The starting design was a 63-residue minibinder that rested two helices and a C-terminal loop against endoribonuclease YbeY from an Acidobacteriaceae bacterium.

Target sequence: MLSDGSSTVVLFGALPAELKLSRSDKRTLQHFAQSLCAQVAANRPFTCLLAGDRELRRWNLAFLGHDYATDVLSFPGNPRDDQLGEIAISIQRAQAQAAEHGHALLDEIRILMLHGLLHLTGLDHERDLGEMARAENQWRRAFNLPRTLIARAGVRA

Starting sequence: MDEEDERYALAREFLEGLIEAVKNNDDDEDAEDERIKEIAYSRLKRLLERVEDGDFEIKVYAP

This is the structural model for those sequences.
């Protein structure tokens, strides 16, 4: 049966009606999370929650002391439990960023999920020598995710 | 209220928000969806247990 290997999940909170995802979109995101689990996370499960600005602002303030809605937060799990952890994404921030970058909402959500997952695997662009950025670029190409319109810093120095 | 009590309250609030997200996802139509929700719930309860046990090395990453 597939249940033991399929414990990576995407959960959907109470989303604004204008940003409510179709059943097909939700399945696309579930399948993407499963692919990330297998290919990026070495089959270590994670949970991704899509929520709104209110939730992400509250959690950003509570855990990091920042009183604004951020687009993604990553909550690493207990290493003893073989779970990578949780990712929370604001669908409102994702929509704004998708519009700014000129690509679809679903693509932006997938980009943010990949970013949050790389943090769960232990990468931290605040403390590395470009390792996370390189991994992120590799995986975005592998998953055919759009290149951002502000990728003028794509010069590989 | 001391720092540990505040962190517990914050972790609890986060977990309650995730649990509500599971409850509000009405698209589950089979036992597999219920199993996935139970796994997510179990995992979130373990985070709360870490806070209750005084394990405050919960790291959170911003974008």
């Amino acid at each position: 049966m597939l249940s033991d290997g399929s414990s990576t999940v995407v959960l959907f909170g109470a989303l604004p009606a204008e940003l409510k995802l179709s059943r097909s979109d939700k399945r696309t995101l579930q399948h993407f999370a499963q692919s990330l689990c297998a290919q990026v996370a070495a089959n270590r499960p994670f949970t991704c929650l899509l929520a709104g600005d209110r939730e992400l602002r509250r959690w950003n303030l509570a855990f990091l002391g920042h009183d604004y809605a951020t687009d993604v937060l990553s909550f690493p799990g207990n290493p003893r439990d073989d779970q990578l952890g949780e990712i929370a994404i604001s669908i409102q921030r994702a929509q704004a960023q998708a519009a700014e970058h000129g690509h679809a909402l679903l693509d932006e959500i997938r980009i943010l999920m990949l970013h949050g997952l790389l943090h769960l695997t232990g990468l931290d662009h605040e403390r590395d020598l470009g390792e996370m950025a390189r991994a992120e670029n590799q995986w975005r190409r592998a998953f055919n995710l759009p290149r951002t319109l502000i990728a003028r810093a794509g010069v590989r120095a | 209220m001391d720092e540990e009590d505040e962190r517990y309250a914050l972790a609890r609030e986060f977990l309650e928000g995730l649990i509500e997200a599971v409850k509000n996802n009405d698209d589950d139509e089979d036992a597999e969806d219920e199993r996935i929700k139970e796994i997510a719930y179990s995992r979130l309860k373990r985070l709360l247990e870490r806070v209750e046990d005084g394990d405050f090395e919960i790291k959170v990453y911003a974008p």

All structures and binding outcomes described here were computed, and none was measured. In binder helix 1, F14 lay among target W59, F63 and F75, E13 formed a salt bridge with target R58, and L18 and V22 met target L49 and L11, respectively. Helix 2 covered target S7, V9 and L11. The terminal loop ran beside a target strand, with a backbone hydrogen bond joining binder Y61 to target S74. Each design was compared with the best one so far, termed the parent sequence.

A62L+P63W left predicted affinity about the same. Binder A62 and P63 had made backbone hydrogen bonds to target H119 and H125. Their bulkier replacements could not be placed reliably, so no structural explanation was available.

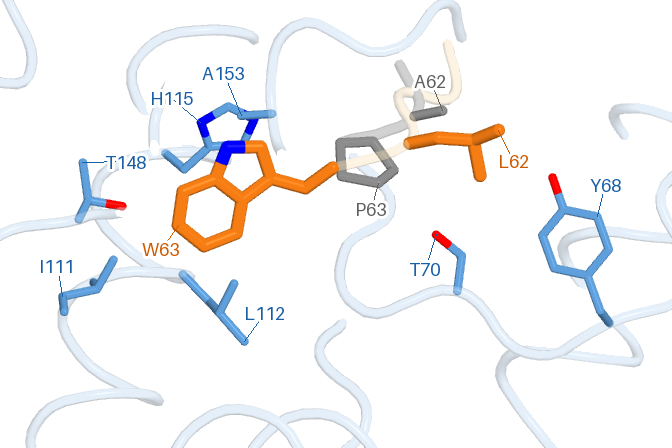
A62L+P63W with target Y68, T70 and H115, showing old side chains in gray, new ones in orange and target residues in blue. Throughout, dashed lines are the polar contacts of just the one model drawn; only those that persist from model to model count as bonds in the text.

For F14L+K59R, the predicted effect was neutral. Leucine kept only W59 of the three target aromatics, while arginine lay against target P76 as lysine had. Binder I58 gained contact with target F75, possibly offsetting the loss.

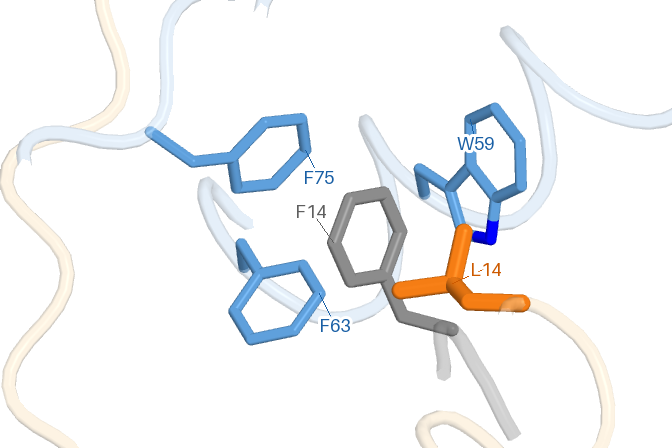
F14L with target W59, F63 and F75.

E13D+G17D was expected neither to help nor to hurt. The shorter D13 lost the salt bridge to target R58, but D17 formed one from the next helical turn, apparently relocating the charge pair. The starting design remained the parent sequence.

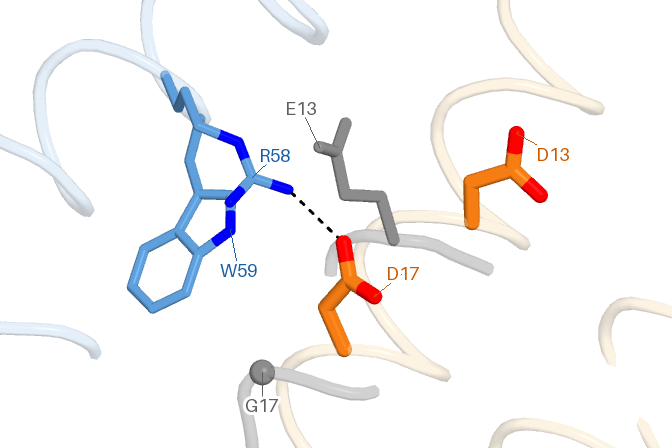
E13D+G17D with target R58 and W59.

R43K+I58F+Y61I was predicted to improve binding and became the parent sequence. Lysine kept a hydrogen bond to target Q83 and added others to target T47 and the S7 backbone. F58 reached target F63, whereas isoleucine had lacked a stable partner. I61 gave up target D124 but preserved the backbone pairing with S74. Both the polar and the aromatic additions may have contributed.

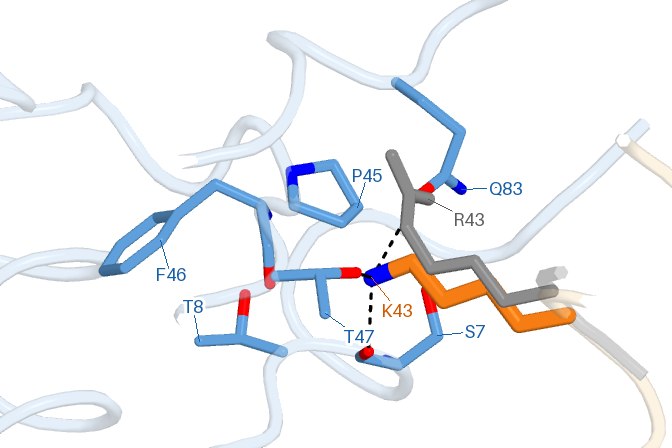
R43K with target S7, T47 and Q83, the old binder overlaid on the new pose.

With D55E+V60A, predicted affinity increased greatly, and both changes were carried forward. Local contacts did not explain this: E55 lost the aspartate's salt bridge to target R80, and A60 kept target F63, L64 and F75 but lost L73. Elsewhere, binder F14 regained target F63, and binder N24 hydrogen-bonded to the backbone of target F12 and G13. The smaller alanine may have let the binder settle differently.

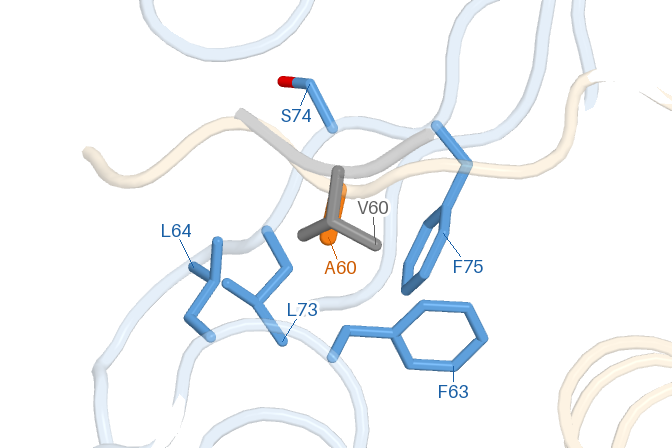
V60A with target F63, L64, L73 and F75.

D28E+K59R was strongly favored by the calculation and joined the parent sequence. Position 28 exchanged its salt bridge with target R23 for a backbone hydrogen bond, while position 59 stayed against target P76. Binder L18 gained target L11 and W59, and binder E20 paired with target R58, although the N24 bonds disappeared. The benefit may therefore have come indirectly, through the seating of helix 1.

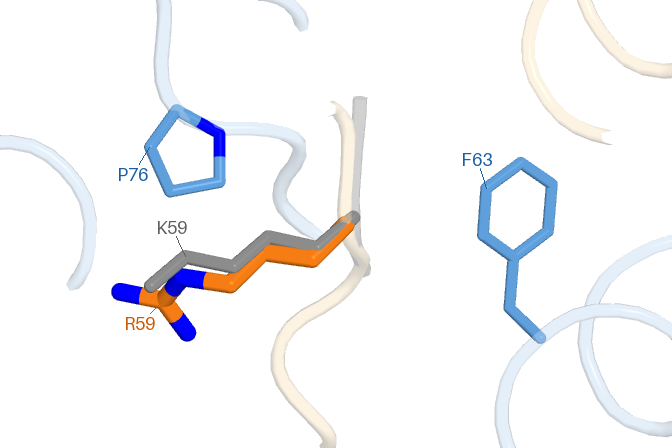
K59R with target F63 and P76.

F14L+N24L had a strongly negative predicted effect. L24 settled against target G13 and A14, where asparagine had only grazed A14. However, L14 retained just target F75, losing W59, F63 and E86, and binder L18 lost its hydrophobic partners. The phenyl ring may have supported this whole face of the helix.

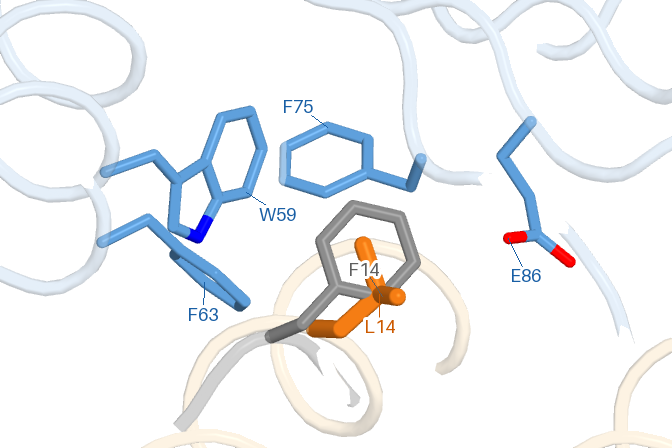
F14L with target W59, F63, F75 and E86.

Under F14L+I36R, predicted affinity decreased sharply. Leucine reached target W59 and F75 but not F63 or E86, and R36 kept target V9 but lost Q30. The shared change pointed to F14L, although its earlier neutral result alongside K59R suggested that any cost depended on context or could be compensated.

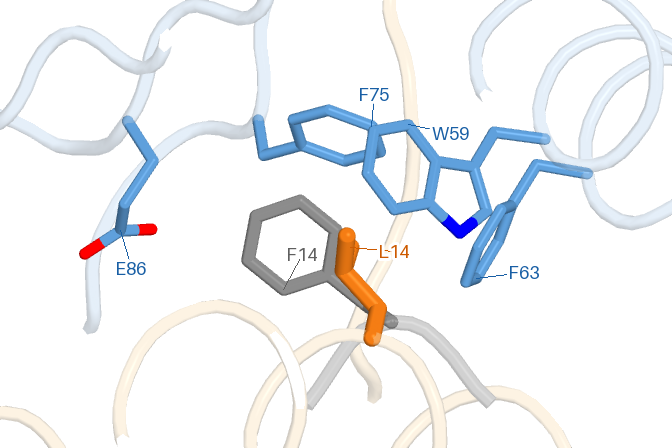
F14L beside target W59, F63, F75 and E86.

L10A+K37G was expected to hurt considerably. Alanine still touched target A62 and F63, and the lysine had merely brushed target L11, so direct contacts explained little. Glycine may have loosened helix 2. Elsewhere, binder L18 and E20 lost target W59 and R58, respectively.

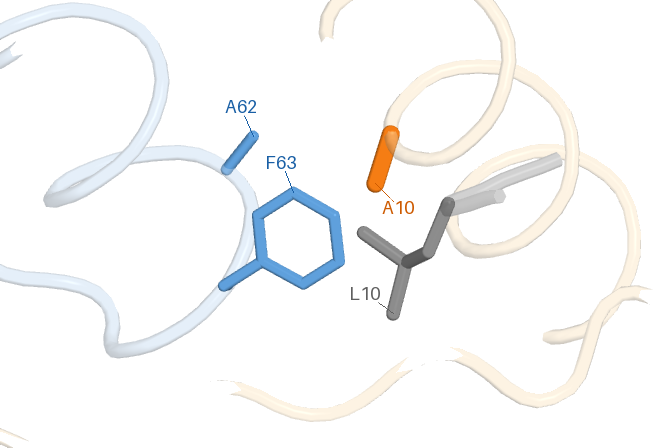
L10A with target A62 and F63.

N24L+E29M was predicted to impair binding severely. Leucine again met target G13 and A14, while methionine lost the glutamate's marginal contact with target R23. Binder L18 and E20 also shed contacts. Removing an acid near a basic patch may have been costly, but N24L had now appeared in two disfavored designs, and either change could have been responsible.

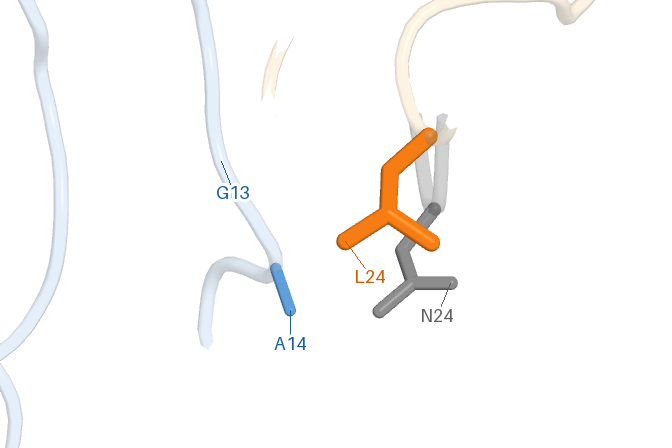
N24L with target G13 and A14, the old binder overlaid on the new pose.

The calculation disfavored I36R+I39R+F56V. The arginines replaced isoleucines that had covered target V9, with R36 hydrogen-bonding to target Q34 and R39 to target S6. Valine kept target N78 but lost G77. The binder shifted, and the new polar bonds apparently did not repay losses such as the contact between binder F14 and target F63.

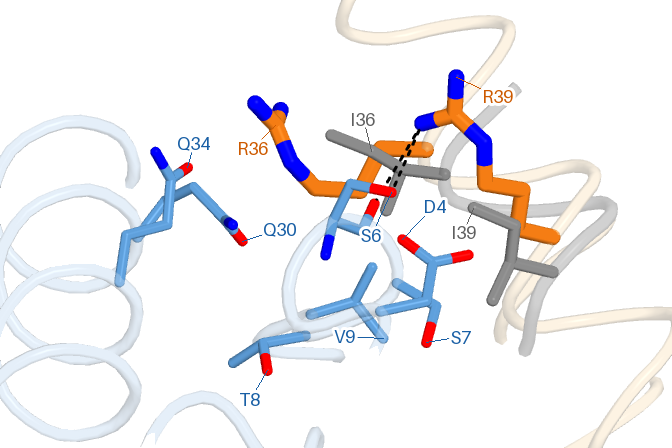
I36R+I39R with target S6, S7, V9 and Q34, the old binder overlaid on the new pose.

A21S+I61E produced a large decrease in predicted affinity. In an altered pose, serine lost the alanine's backbone bond to target A14 and its contact with target E55. E61 preserved the pairing with target S74 but no longer rested on P76 or H119, suggesting that a carboxylate suited this site less well than a hydrophobic side chain.

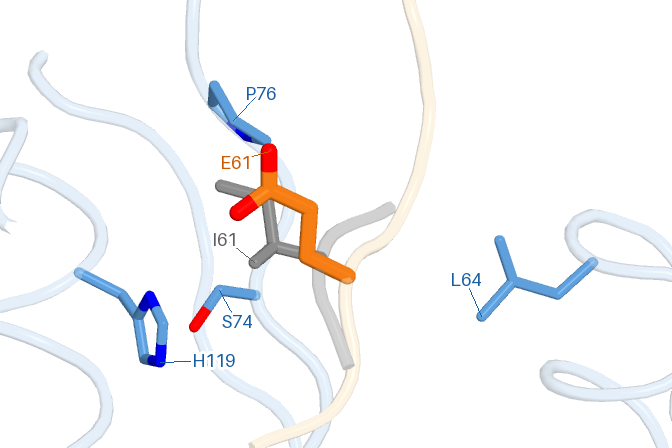
I61E with target S74, P76 and H119.

For E29M+I36R+P63A, the predicted effect was negative. M29 found no lasting partner, and R36 traded target Q30 for Q34 and the S6–T8 stretch. A63 stayed on target V72, but its backbone bond moved from target H125 to H115. The pose shifted, and reduced contact between helix 1 and target R58 and W59 may have outweighed the additions.

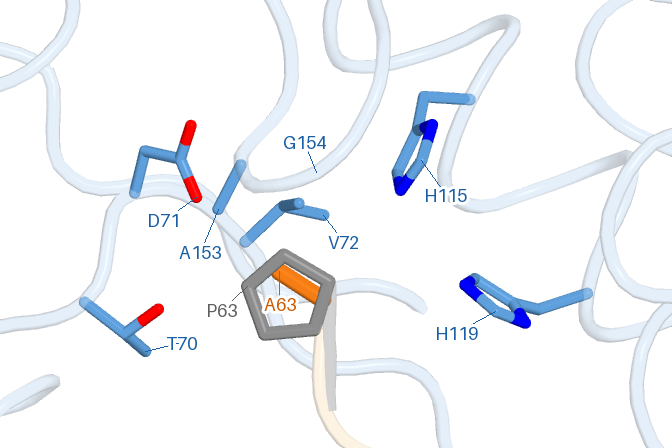
P63A with target V72, H115 and H119.

E13T+D26E was heavily disfavored by the calculation. Threonine could not maintain the salt bridge to target R58 and lay against target L49 and W59 instead. E26, despite keeping its charge, lost the bridge to target K20. The binder moved and its F14 left target F63 and F75, consistent with these charge pairs helping to position helix 1.

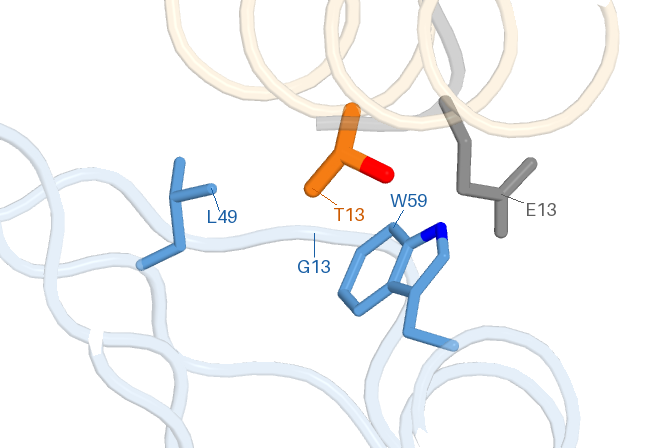
E13T with target G13, L49 and W59, the old binder overlaid on the new pose.

E20Q+V22A was predicted to impair binding markedly. The neutral amide lost the salt bridge to target R58. Alanine still reached target L11, though with less hydrophobic surface to offer than valine, and binder L18 lost target L11 and W59. The effects of charge and size could not be separated.

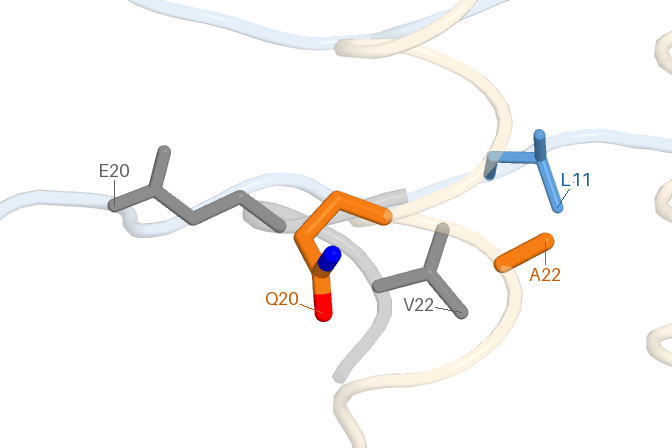
E20Q+V22A with target L11, the old binder overlaid on the new pose.

With L10A+I36R+A62G, predicted affinity was essentially unchanged, and the parent sequence was retained. In a shifted pose, A10 kept target F63 but lost target A62, R36 bonded to target S6 and Q34, and glycine preserved the backbone bond to target H119, which requires no side chain. Thus neither L10A nor I36R invariably came with a predicted penalty.

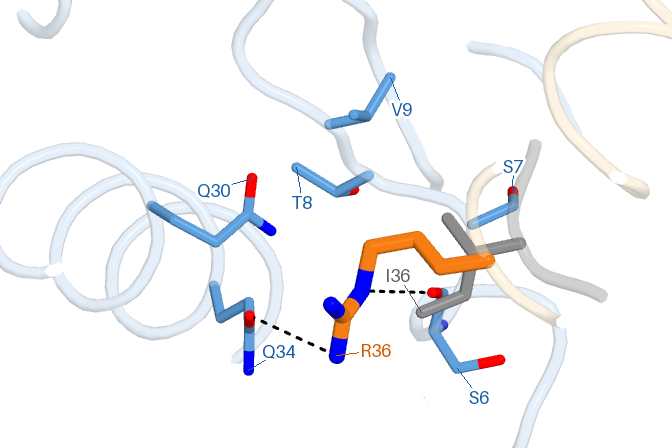
I36R with target S6, V9, Q30 and Q34, the old binder overlaid on the new pose.

A40G+R59P was expected to hurt substantially. Alanine had rested on target L11 and arginine on target P76, and both replacements made only glancing contact. Glycine tends to destabilize helices, while proline may have constrained the loop just before its pairing with the target strand.

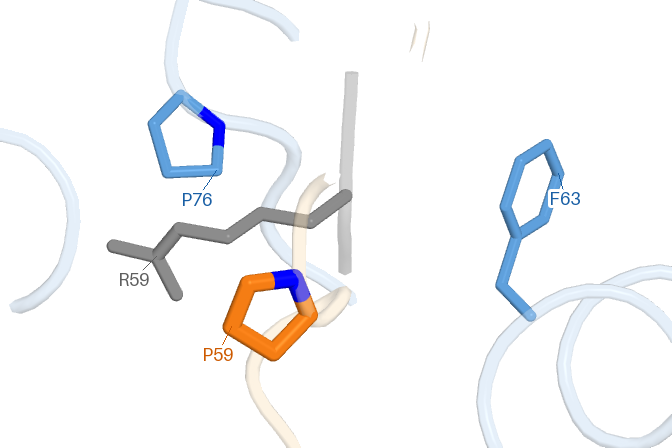
R59P with target F63 and P76.

The predicted effect of L44K+R59L was strongly negative. Neither residue at position 44 engaged the target consistently, so any cost there may have arisen within the binder's fold. L59 only skimmed target P76, where the longer arginine had lain, and binder F14 lost target F63.

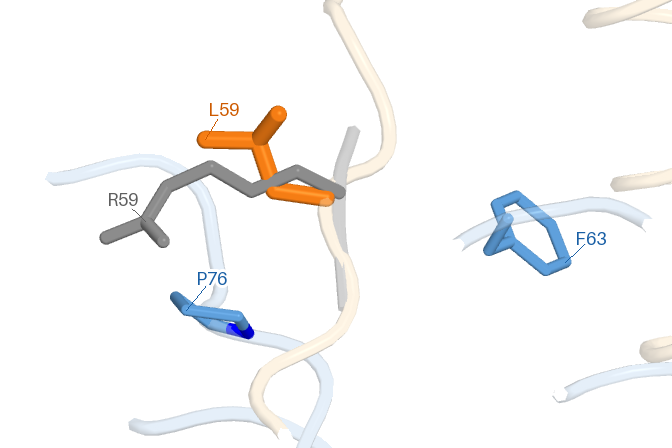
R59L with target F63 and P76.

F14Y+R59L decreased predicted affinity steeply. Tyrosine lay against target E55 and W59 in a shifted pose, abandoning F63, F75 and E86, and L59 again made scant contact with target P76. The added hydroxyl may have fitted the aromatic site poorly, although R59L could also have accounted for the result.

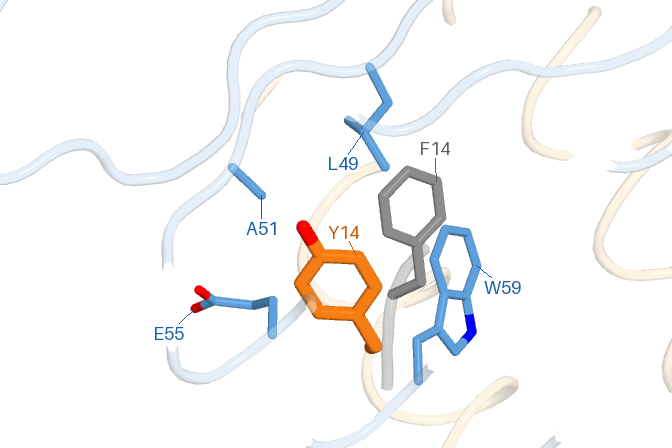
F14Y with target L49, E55 and W59, the old binder overlaid on the new pose.

The best design overall carried D28E+R43K+D55E+I58F+K59R+V60A+Y61I. Its predicted affinity was far above that of the starting design, and its interface was modelled with confidence, including a salt bridge between binder E55 and target R80 that had been absent when D55E was introduced.

Final sequence: MDEEDERYALAREFLEGLIEAVKNNDDEEDAEDERIKEIAYSKLKRLLERVEDGEFEFRAIAP

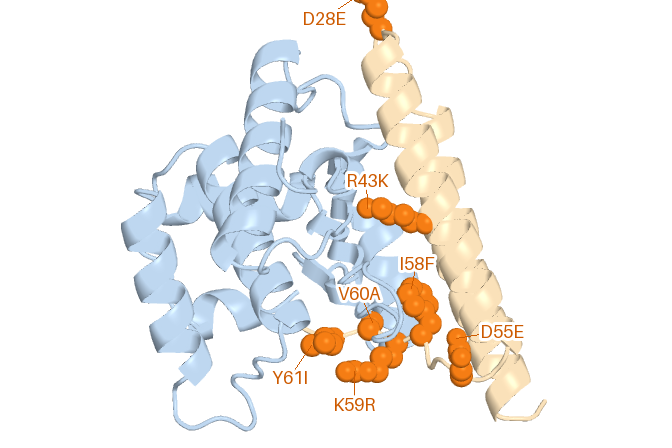
The final complex, with the target in pale blue, the binder in pale orange and side chains differing from the start as orange spheres.

Because changes were always combined, preferences at single positions remained inferences. On binder helix 1, the predictions favored phenylalanine at 14 against target W59, F63 and F75, aliphatic side chains at 18 and 22 over target L11, and glutamates at 13 and 20 flanking target R58. An acidic connecting loop complemented target K20, R23 and K26. On helix 2, I36, I39 and A40 covered the target's V9–L11 stretch, while K43 supplied hydrogen bonds. In the terminal loop, the favored pattern was an aromatic at 58, arginine at 59, a small residue at 60 and a hydrophobic residue at 61, its backbone paired with target S74.

Once this interface was in place, the predictions disfavored designs that replaced binder F14 or R59, neutralized E13 or E20, put leucine at 24 or an acid at 61, or introduced glycine into helix 2. Above all, they favored keeping helix 1 seated on the target's hydrophobic surface over adding contacts at its edge.